The target was a phage protein from Clostridioides, or possibly one domain of it: MYENNKVIYNFERCEKLENALYLSQFNTYKNFKLTSKKTVINSLDTSTYNMNIHSISLVDTMECISSEDEQMTGKKLILVGDIDTDVTLDYAGNKRNRNSSKKNTFKLKIPFSTFIQMPRKIENKDKINLKYLIQDITSSILDDNLFISVTAIISYENSSKIE

The starting design was a minibinder of 84 residues: SDPLFDQILGIFIEHMEYWDAIENDHEVDNDPRKADIQLVAIDYAAYRFAFLQFVDGVRNSPLSEELKREYIRELRETYEEFTQ

The two are predicted to dock like this:
């Protein structure tokens, strides 16, 4: 572990992304097996509110221009983290029970990892301003499996104010 | 060993250890023993996407082709240890 090579960064949620030369758009998911005794799920509600970085690293890569005309600048940012996600299940017990409806909220972490192409001249001492946008959450229950999927964008914004 | 690969492998192992630690980390607003439904994580993208992302990182590195093949094998073996 390289403790002296920490990346200095800011990581904020945004509603819009500006110039997107340096970004990653990605999808992540998590599956759970539901264990219940003949419980009927009436509704499923899913929301996210934070994306968190656990580890961030700036690494050297090969310079080239890809077959899709993307410039490979020789620098990539590796991001590892998770997305705080609440899942609320509204379910019913036996129809004989007048108070059959129950509600549970599960506070989950949906892990992610991604790479962002960075400018060639970026260095570890530079403060890296990152913005993120949660584009979509989908969730479903099929055959006692709960599936949760999140689509997100993380972008690097050049900042002349930070030096 | 190659210092660039040592860094990449170290980061990958840190990823896998983190995700292993949070695999079934979830909270219920109420006492879990009172919930009629329990969740057990069985699959998630992080292991597979992490593996593929780190493989891509090795492929785009300045390493020789021989070292790339060797290091991708090491990544795959590590991935399989965590997903077994």
């Amino acid at each position: 572990m390289y403790e002296n090579n920490k990346v200095i960064y800011n990581f904020e949620r945004c509603e819009k992304l500006e110039n997107a030369l340096y970004l990653s758009q990605f999808n992540t998911y998590k599956n759970f097996k539901l264990t219940s005794k003949k419980t009927v799920i009436n509704s499923l509600d899913t929301s996210t509110y934070n994306m968190n970085i656990h580890s961030i690293s700036l690494v050297d890569t090969m310079e080239c221009i890809s077959s899709e005309d993307e410039q490979m600048t020789g620098k990539k940012l590796i991001l590892v983290g998770d997305i705080d996600t609440d899942v609320t299940l509204d379910y019913a017990g036996n129809k004989r029970n007048r108070n059959s409806s129950k509600k549970n909220t599960f506070k989950l972490k949906i892990p992610f990892s991604t790479f962002i192409q960075m400018p060639r001249k970026i260095e570890n001492k530079d403060k890296i301003n990152l913005k993120y946008l949660i584009q979509d959450i989908t969730s479903s229950i099929l055959d006692d499996n709960l599936f949760i999927s999140v689509t997100a964008i993380i972008s690097y914004e050049n900042s002349s104010k930070i030096e | 060993s190659d210092p660039l690969f040592d860094q990449i492998l170290g980061i990958f192992i840190e990823h896998m250890e983190y995700w292993d630690a949070i695999e079934n980390d979830h909270e219920v607003d109420n006492d879990p023993r009172k919930a009629d439904i329990q969740l057990v994580a069985i699959d998630y993208a992080a292991y597979r996407f992490a593996f593929l992302q780190f493989v891509d990182g090795v492929r785009n590195s300045p390493l020789s082709e021989e070292l790339k093949r060797e290091y991708i094998r090491e990544l795959r073996e590590t991935y399989e240890e965590f997903t077994q």

The site lay mostly on the target's β-strands. The binder's first helix lay across target I78, V80 and P111, and its second helix reached target F115. Between the helices, a long loop followed target T105 to L108, and a short strand made backbone hydrogen bonds with target K33 and T35. All structures and binding changes described here were computed, and none was measured.

Each mutant was made from, and compared with, the best design so far, called the template.

E14L, in the first helix, gave a predicted loss. The glutamate had only grazed target S55, and the mutant could not be placed on the target with confidence, so contacts did not explain the result. Leucine may have been a poor match for a polar neighbor.

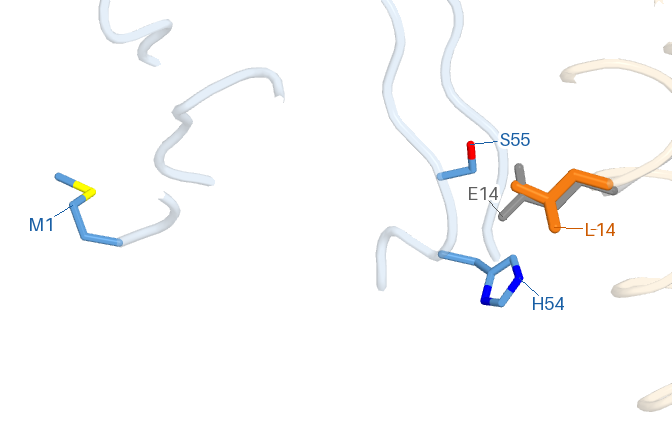
Binder swap E14L, with the old side chain in gray, the new one in orange, and target M1, H54 and S55 in blue. These views use one predicted model apiece and draw its polar contacts as dashes; some don't hold up in repeat predictions, and the text doesn't count them.

Y18F, one turn further along, was predicted to be tolerated. Both rings rested against target H54, V80 and G81, but only tyrosine could donate a hydrogen bond to target D82. The hydroxyl therefore seemed to add little. The template kept Y18.

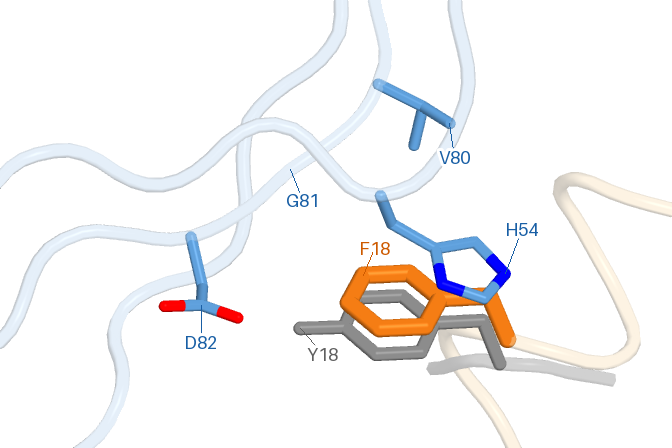
Binder swap Y18F beside target H54, V80, G81 and D82.

L39V, in the binder's strand, was computed to be unfavorable. The leucine had reached into a hydrophobic cluster of target F32, L34, F106 and L146. No reliable pose emerged for the mutant, so it was only an inference that the shorter valine failed to fill this space.

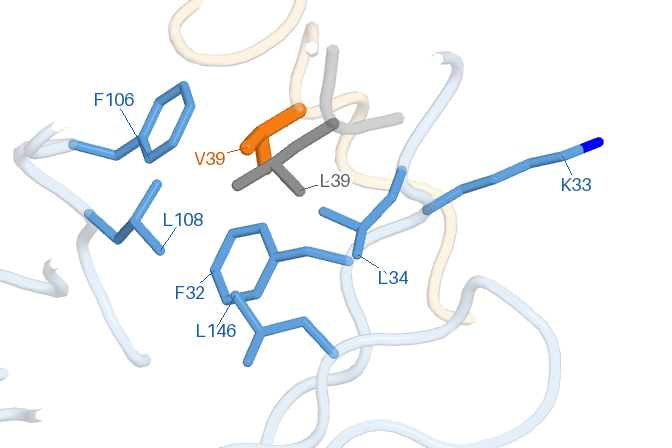
Binder swap L39V among target F32, L34, F106, L108 and L146.

For N60Y, in the second helix, the predicted effect was neutral. Asparagine and tyrosine alike only brushed target M62, so the ring apparently found little to cover. Elsewhere, binder E14 gained a hydrogen bond to target S55, and binder A45 lost touch with target T28. The swap was not kept.

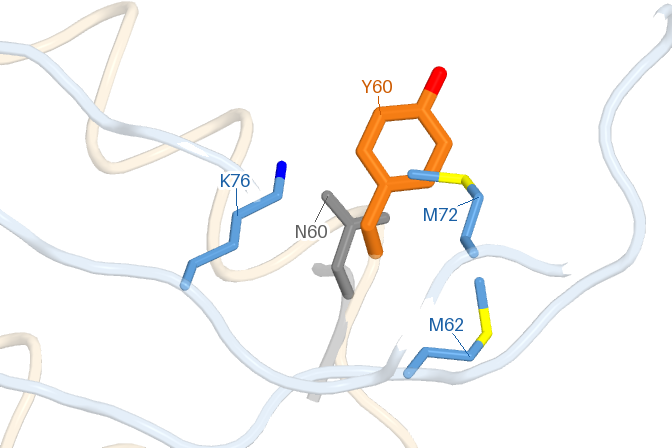
Binder swap N60Y near target M62, M72 and K76.

G57L, also in the second helix, brought a large predicted gain. Glycine had made no lasting contact, whereas leucine lay against the ring of target F115. Covering that hydrophobic surface probably helped, as may leucine's greater preference for a helix. Further away, binder W19 picked up target F112, and binder D36 and D43 gained hydrogen bonds to target Y91 and N31, respectively, although binder V28, Y44 and A45 gave up some packing. This mutant became the template.

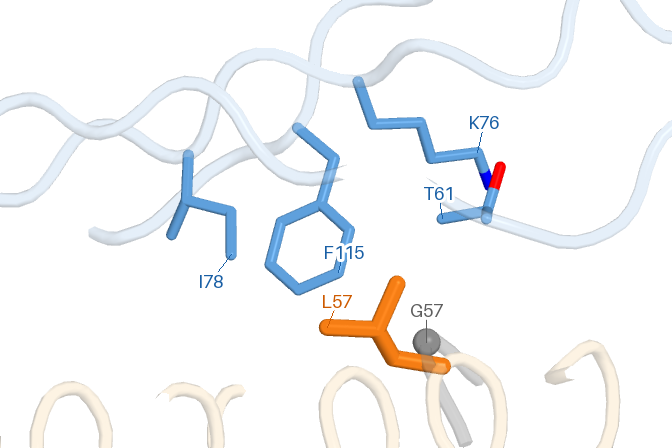
Binder swap G57L with target T61, K76, I78 and F115.

F54W, a helical turn from the new leucine, was predicted to be damaging. Tryptophan touched the same target residues as phenylalanine, I78 and F115. Meanwhile, binder L57 gained contact with target K76, and binder D36 lost its hydrogen bond to target Y91. The larger ring may have nudged the binder out of a better fit, and F54 stayed.

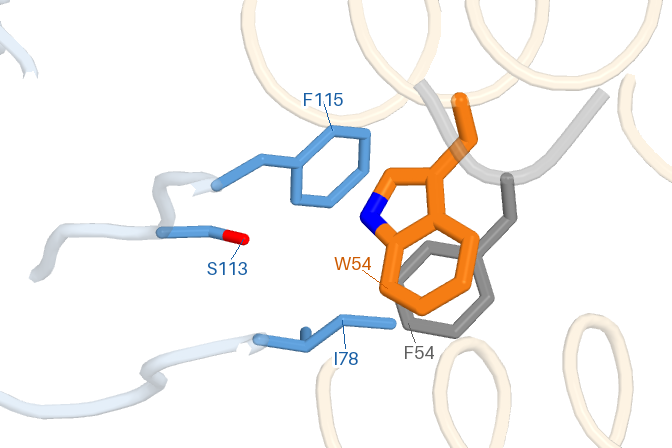
Binder swap F54W beside target I78, S113 and F115.

E14H left predicted binding about where it was. In this template the glutamate only skimmed target H54 and S55. Histidine leaned against target Y2 and H54 and hydrogen-bonded to the latter, yet the added contacts brought no clear benefit, and the swap was set aside.

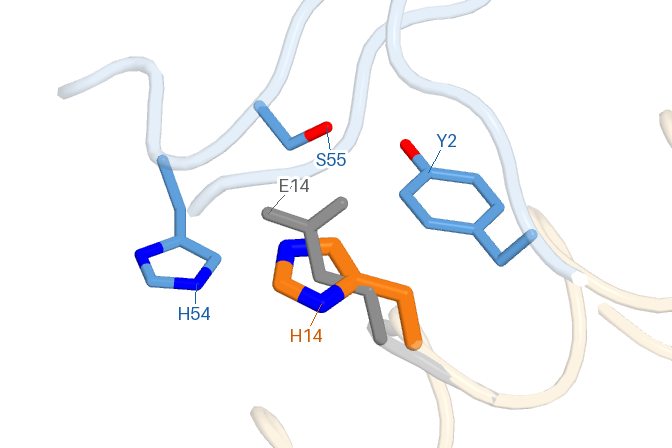
Binder swap E14H near target Y2, H54 and S55.

E14D was computed to be neutral, and the template kept E14. The shorter acid turned a glancing contact with target S55 into a hydrogen bond. With glutamate, histidine and aspartate about equal and leucine behind them, this position seemed to call for polarity more than for a particular length or charge.

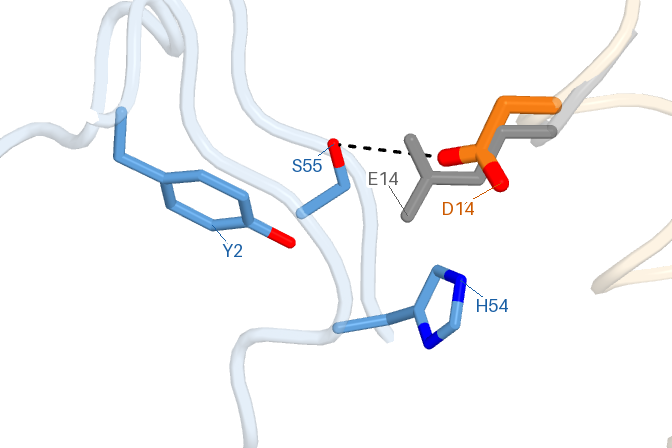
Binder swap E14D near target Y2, H54 and S55.

I42V, just past the binder's strand, was predicted to be tolerated. Valine preserved the backbone hydrogen bond with target N31 and the packing against target N31, F32 and K33, suggesting that isoleucine's extra carbon was dispensable. Changes elsewhere, including a new salt bridge between binder E23 and target K30, gave no net advantage. I42 was retained.

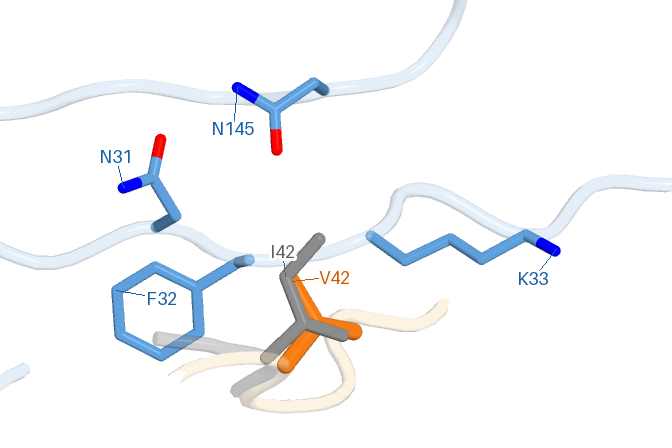
Binder swap I42V with target N31, F32, K33 and N145.

The predicted effect of H26I, in the long loop, was positive. Histidine had touched only target L108, while isoleucine also reached target F32 and F106. A nonpolar side chain plausibly suited this cluster, which binder L39 also occupied. The neighboring binder residues D25 and D29 gained contacts with target K109 and N104, respectively, while the losses included that between binder L39 and target L108. The template now carried G57L+H26I.

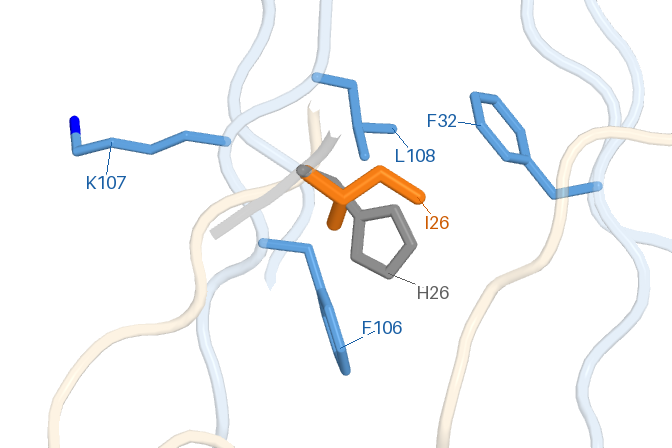
Binder swap H26I with target F32, F106, K107 and L108.

I11F, in the first helix, produced a predicted loss. Both side chains met target S57 and I78, but in the mutant binder L57 came away from target T61 and K76, while binder H15 gained contact with target S113. The bulky ring may have altered how the two helices sat on the target.

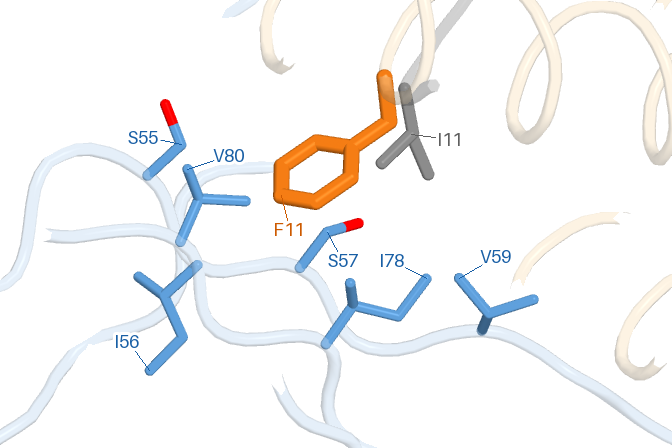
Binder swap I11F near target S55, S57, V59, I78 and V80.

L39K was predicted to be severely damaging. Lysine held none of leucine's contacts with target F32, L34, F106 and L146, and the binder shifted, with its A35 and D36 now hydrogen-bonded to target T35. Burying a charge among nonpolar groups is costly, which probably explained the displacement. Together with L39V, this suggested that the position needed both reach and hydrophobic character.

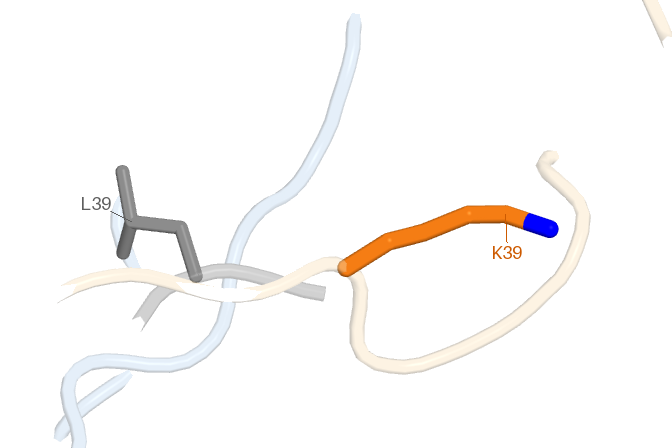
Binder swap L39K, with the old binder laid onto the new pose and no target residue drawn.

Y44D, in the loop before the second helix, made no appreciable predicted difference. Tyrosine had lain against target K30 and hydrogen-bonded to it. Aspartate formed no persistent contact, despite carrying the opposite charge to that lysine. The tyrosine's contacts thus appeared to be worth little, and the template was unchanged.

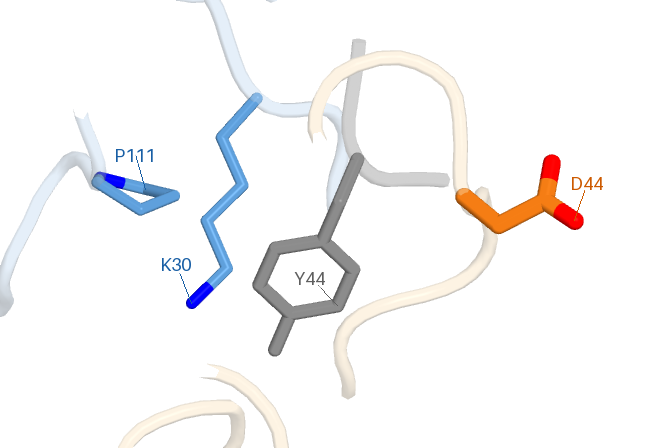
Binder swap Y44D near target K30 and P111.

For Q53T, in the second helix, the predicted effect was negative. Glutamine had rested on target F115. Threonine kept that contact, added target S113 and T114, and hydrogen-bonded to the S113 backbone. In the first helix, however, binder L4, I11 and E14 lost their respective contacts with target T61, I78 and S55. A closer fit for one helix may have come at the other's expense.

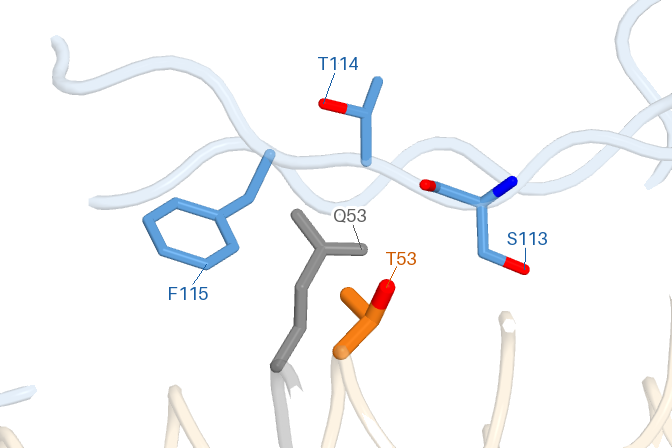
Binder swap Q53T beside target S113, T114 and F115.

I26S was computed to be unfavorable. The small, polar serine gave up isoleucine's contacts with target F32, F106 and L108. Nearby, binder E23 and E27 lost backbone hydrogen bonds to target K30 and K107, and binder D25 left target K109. Since isoleucine outranked both histidine and serine, it probably served as a hydrophobic anchor for the loop.

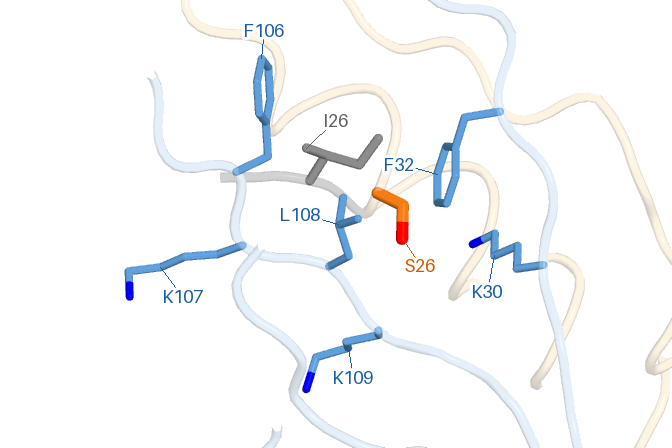
Binder swap I26S with target K30, F32, F106, K107, L108 and K109.

L4G, near the start of the first helix, was predicted to be tolerated. Removing the side chain ended its contact with target T61, while binder I37 gained one with target I41. The leucine's contact seemed peripheral, but with no predicted gain from removing it, the template kept L4.

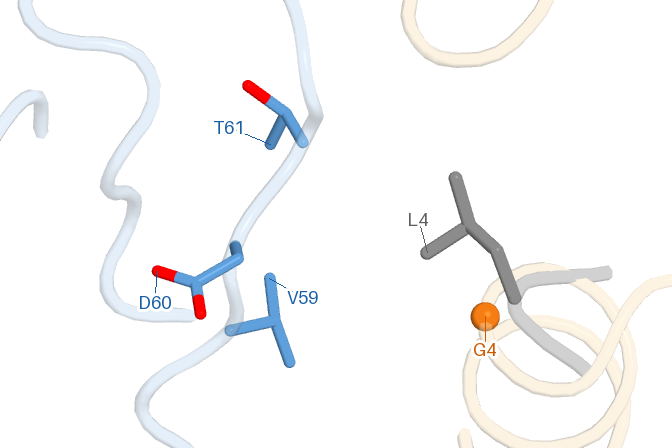
Binder swap L4G near target V59, D60 and T61.

A predicted loss followed E27N, in the long loop. The glutamate's backbone had paired with that of target K107, whereas asparagine had no stable partner. Binder W19 also lost target V80, and other contacts rearranged. Either residue can make the same backbone bond, so the cause was unclear, though a change in the loop's preferred shape was possible.

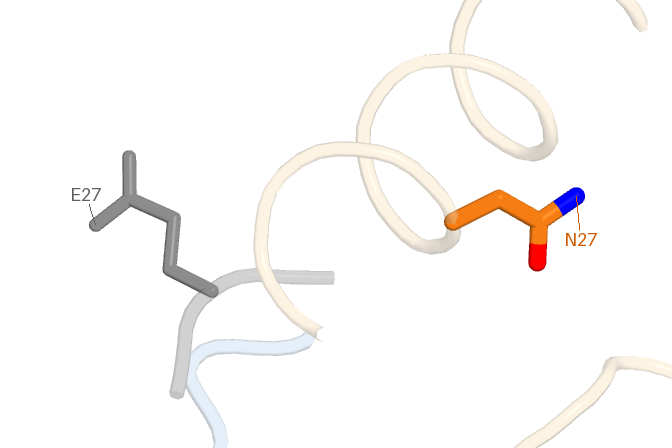
Binder swap E27N, with the old binder laid onto the new pose and no target residue drawn.

W19F, in the first helix, was computed to be strongly favorable. Phenylalanine met the same target residues as tryptophan: V80, P111, F112 and S113. Elsewhere, binder D43 gained a hydrogen bond to the backbone of target N31, binder P62 reached target T61, and binder I11 lost target I78. The smaller ring may have let the binder settle more comfortably, although the contacts alone did not explain so large an effect. The swap joined the template.

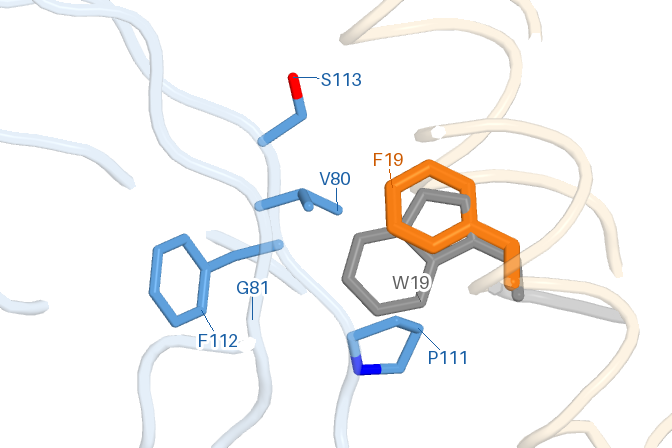
Binder swap W19F among target V80, G81, P111, F112 and S113.

The best design of the series, W19F+H26I+G57L, had a confidently modelled interface and a large predicted gain over the start: SDPLFDQILGIFIEHMEYFDAIENDIEVDNDPRKADIQLVAIDYAAYRFAFLQFVDLVRNSPLSEELKREYIRELRETYEEFTQ

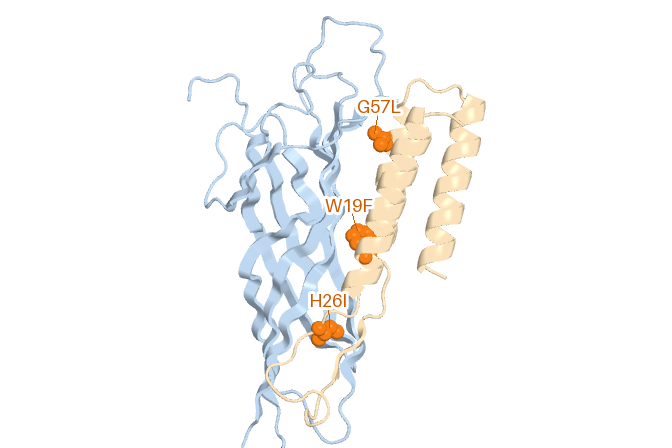
The whole final complex, with the target in pale blue, the binder in pale orange, and the changed side chains F19, I26 and L57 as orange spheres.

The predictions favored a binder that covered two hydrophobic regions of this target with side chains of well-matched size. At the cluster around target F32 and F106, they favored leucine at binder position 39 and isoleucine at 26, flanked by backbone hydrogen bonds to the target's strands. On the surface formed by target I78, V80, P111 and F115, they favored phenylalanine at binder positions 19 and 54 and leucine at 57, with isoleucine nearby at 11.

Around these anchors, the predictions favored a polar residue at binder position 14 and keeping binder E27 and Q53, while positions 4, 18, 42, 44 and 60 each tolerated the one swap tried. They argued against extra bulk at binder positions 11, 19 and 54, a shorter or charged side chain at 39, a polar one at 26, and glycine at 57.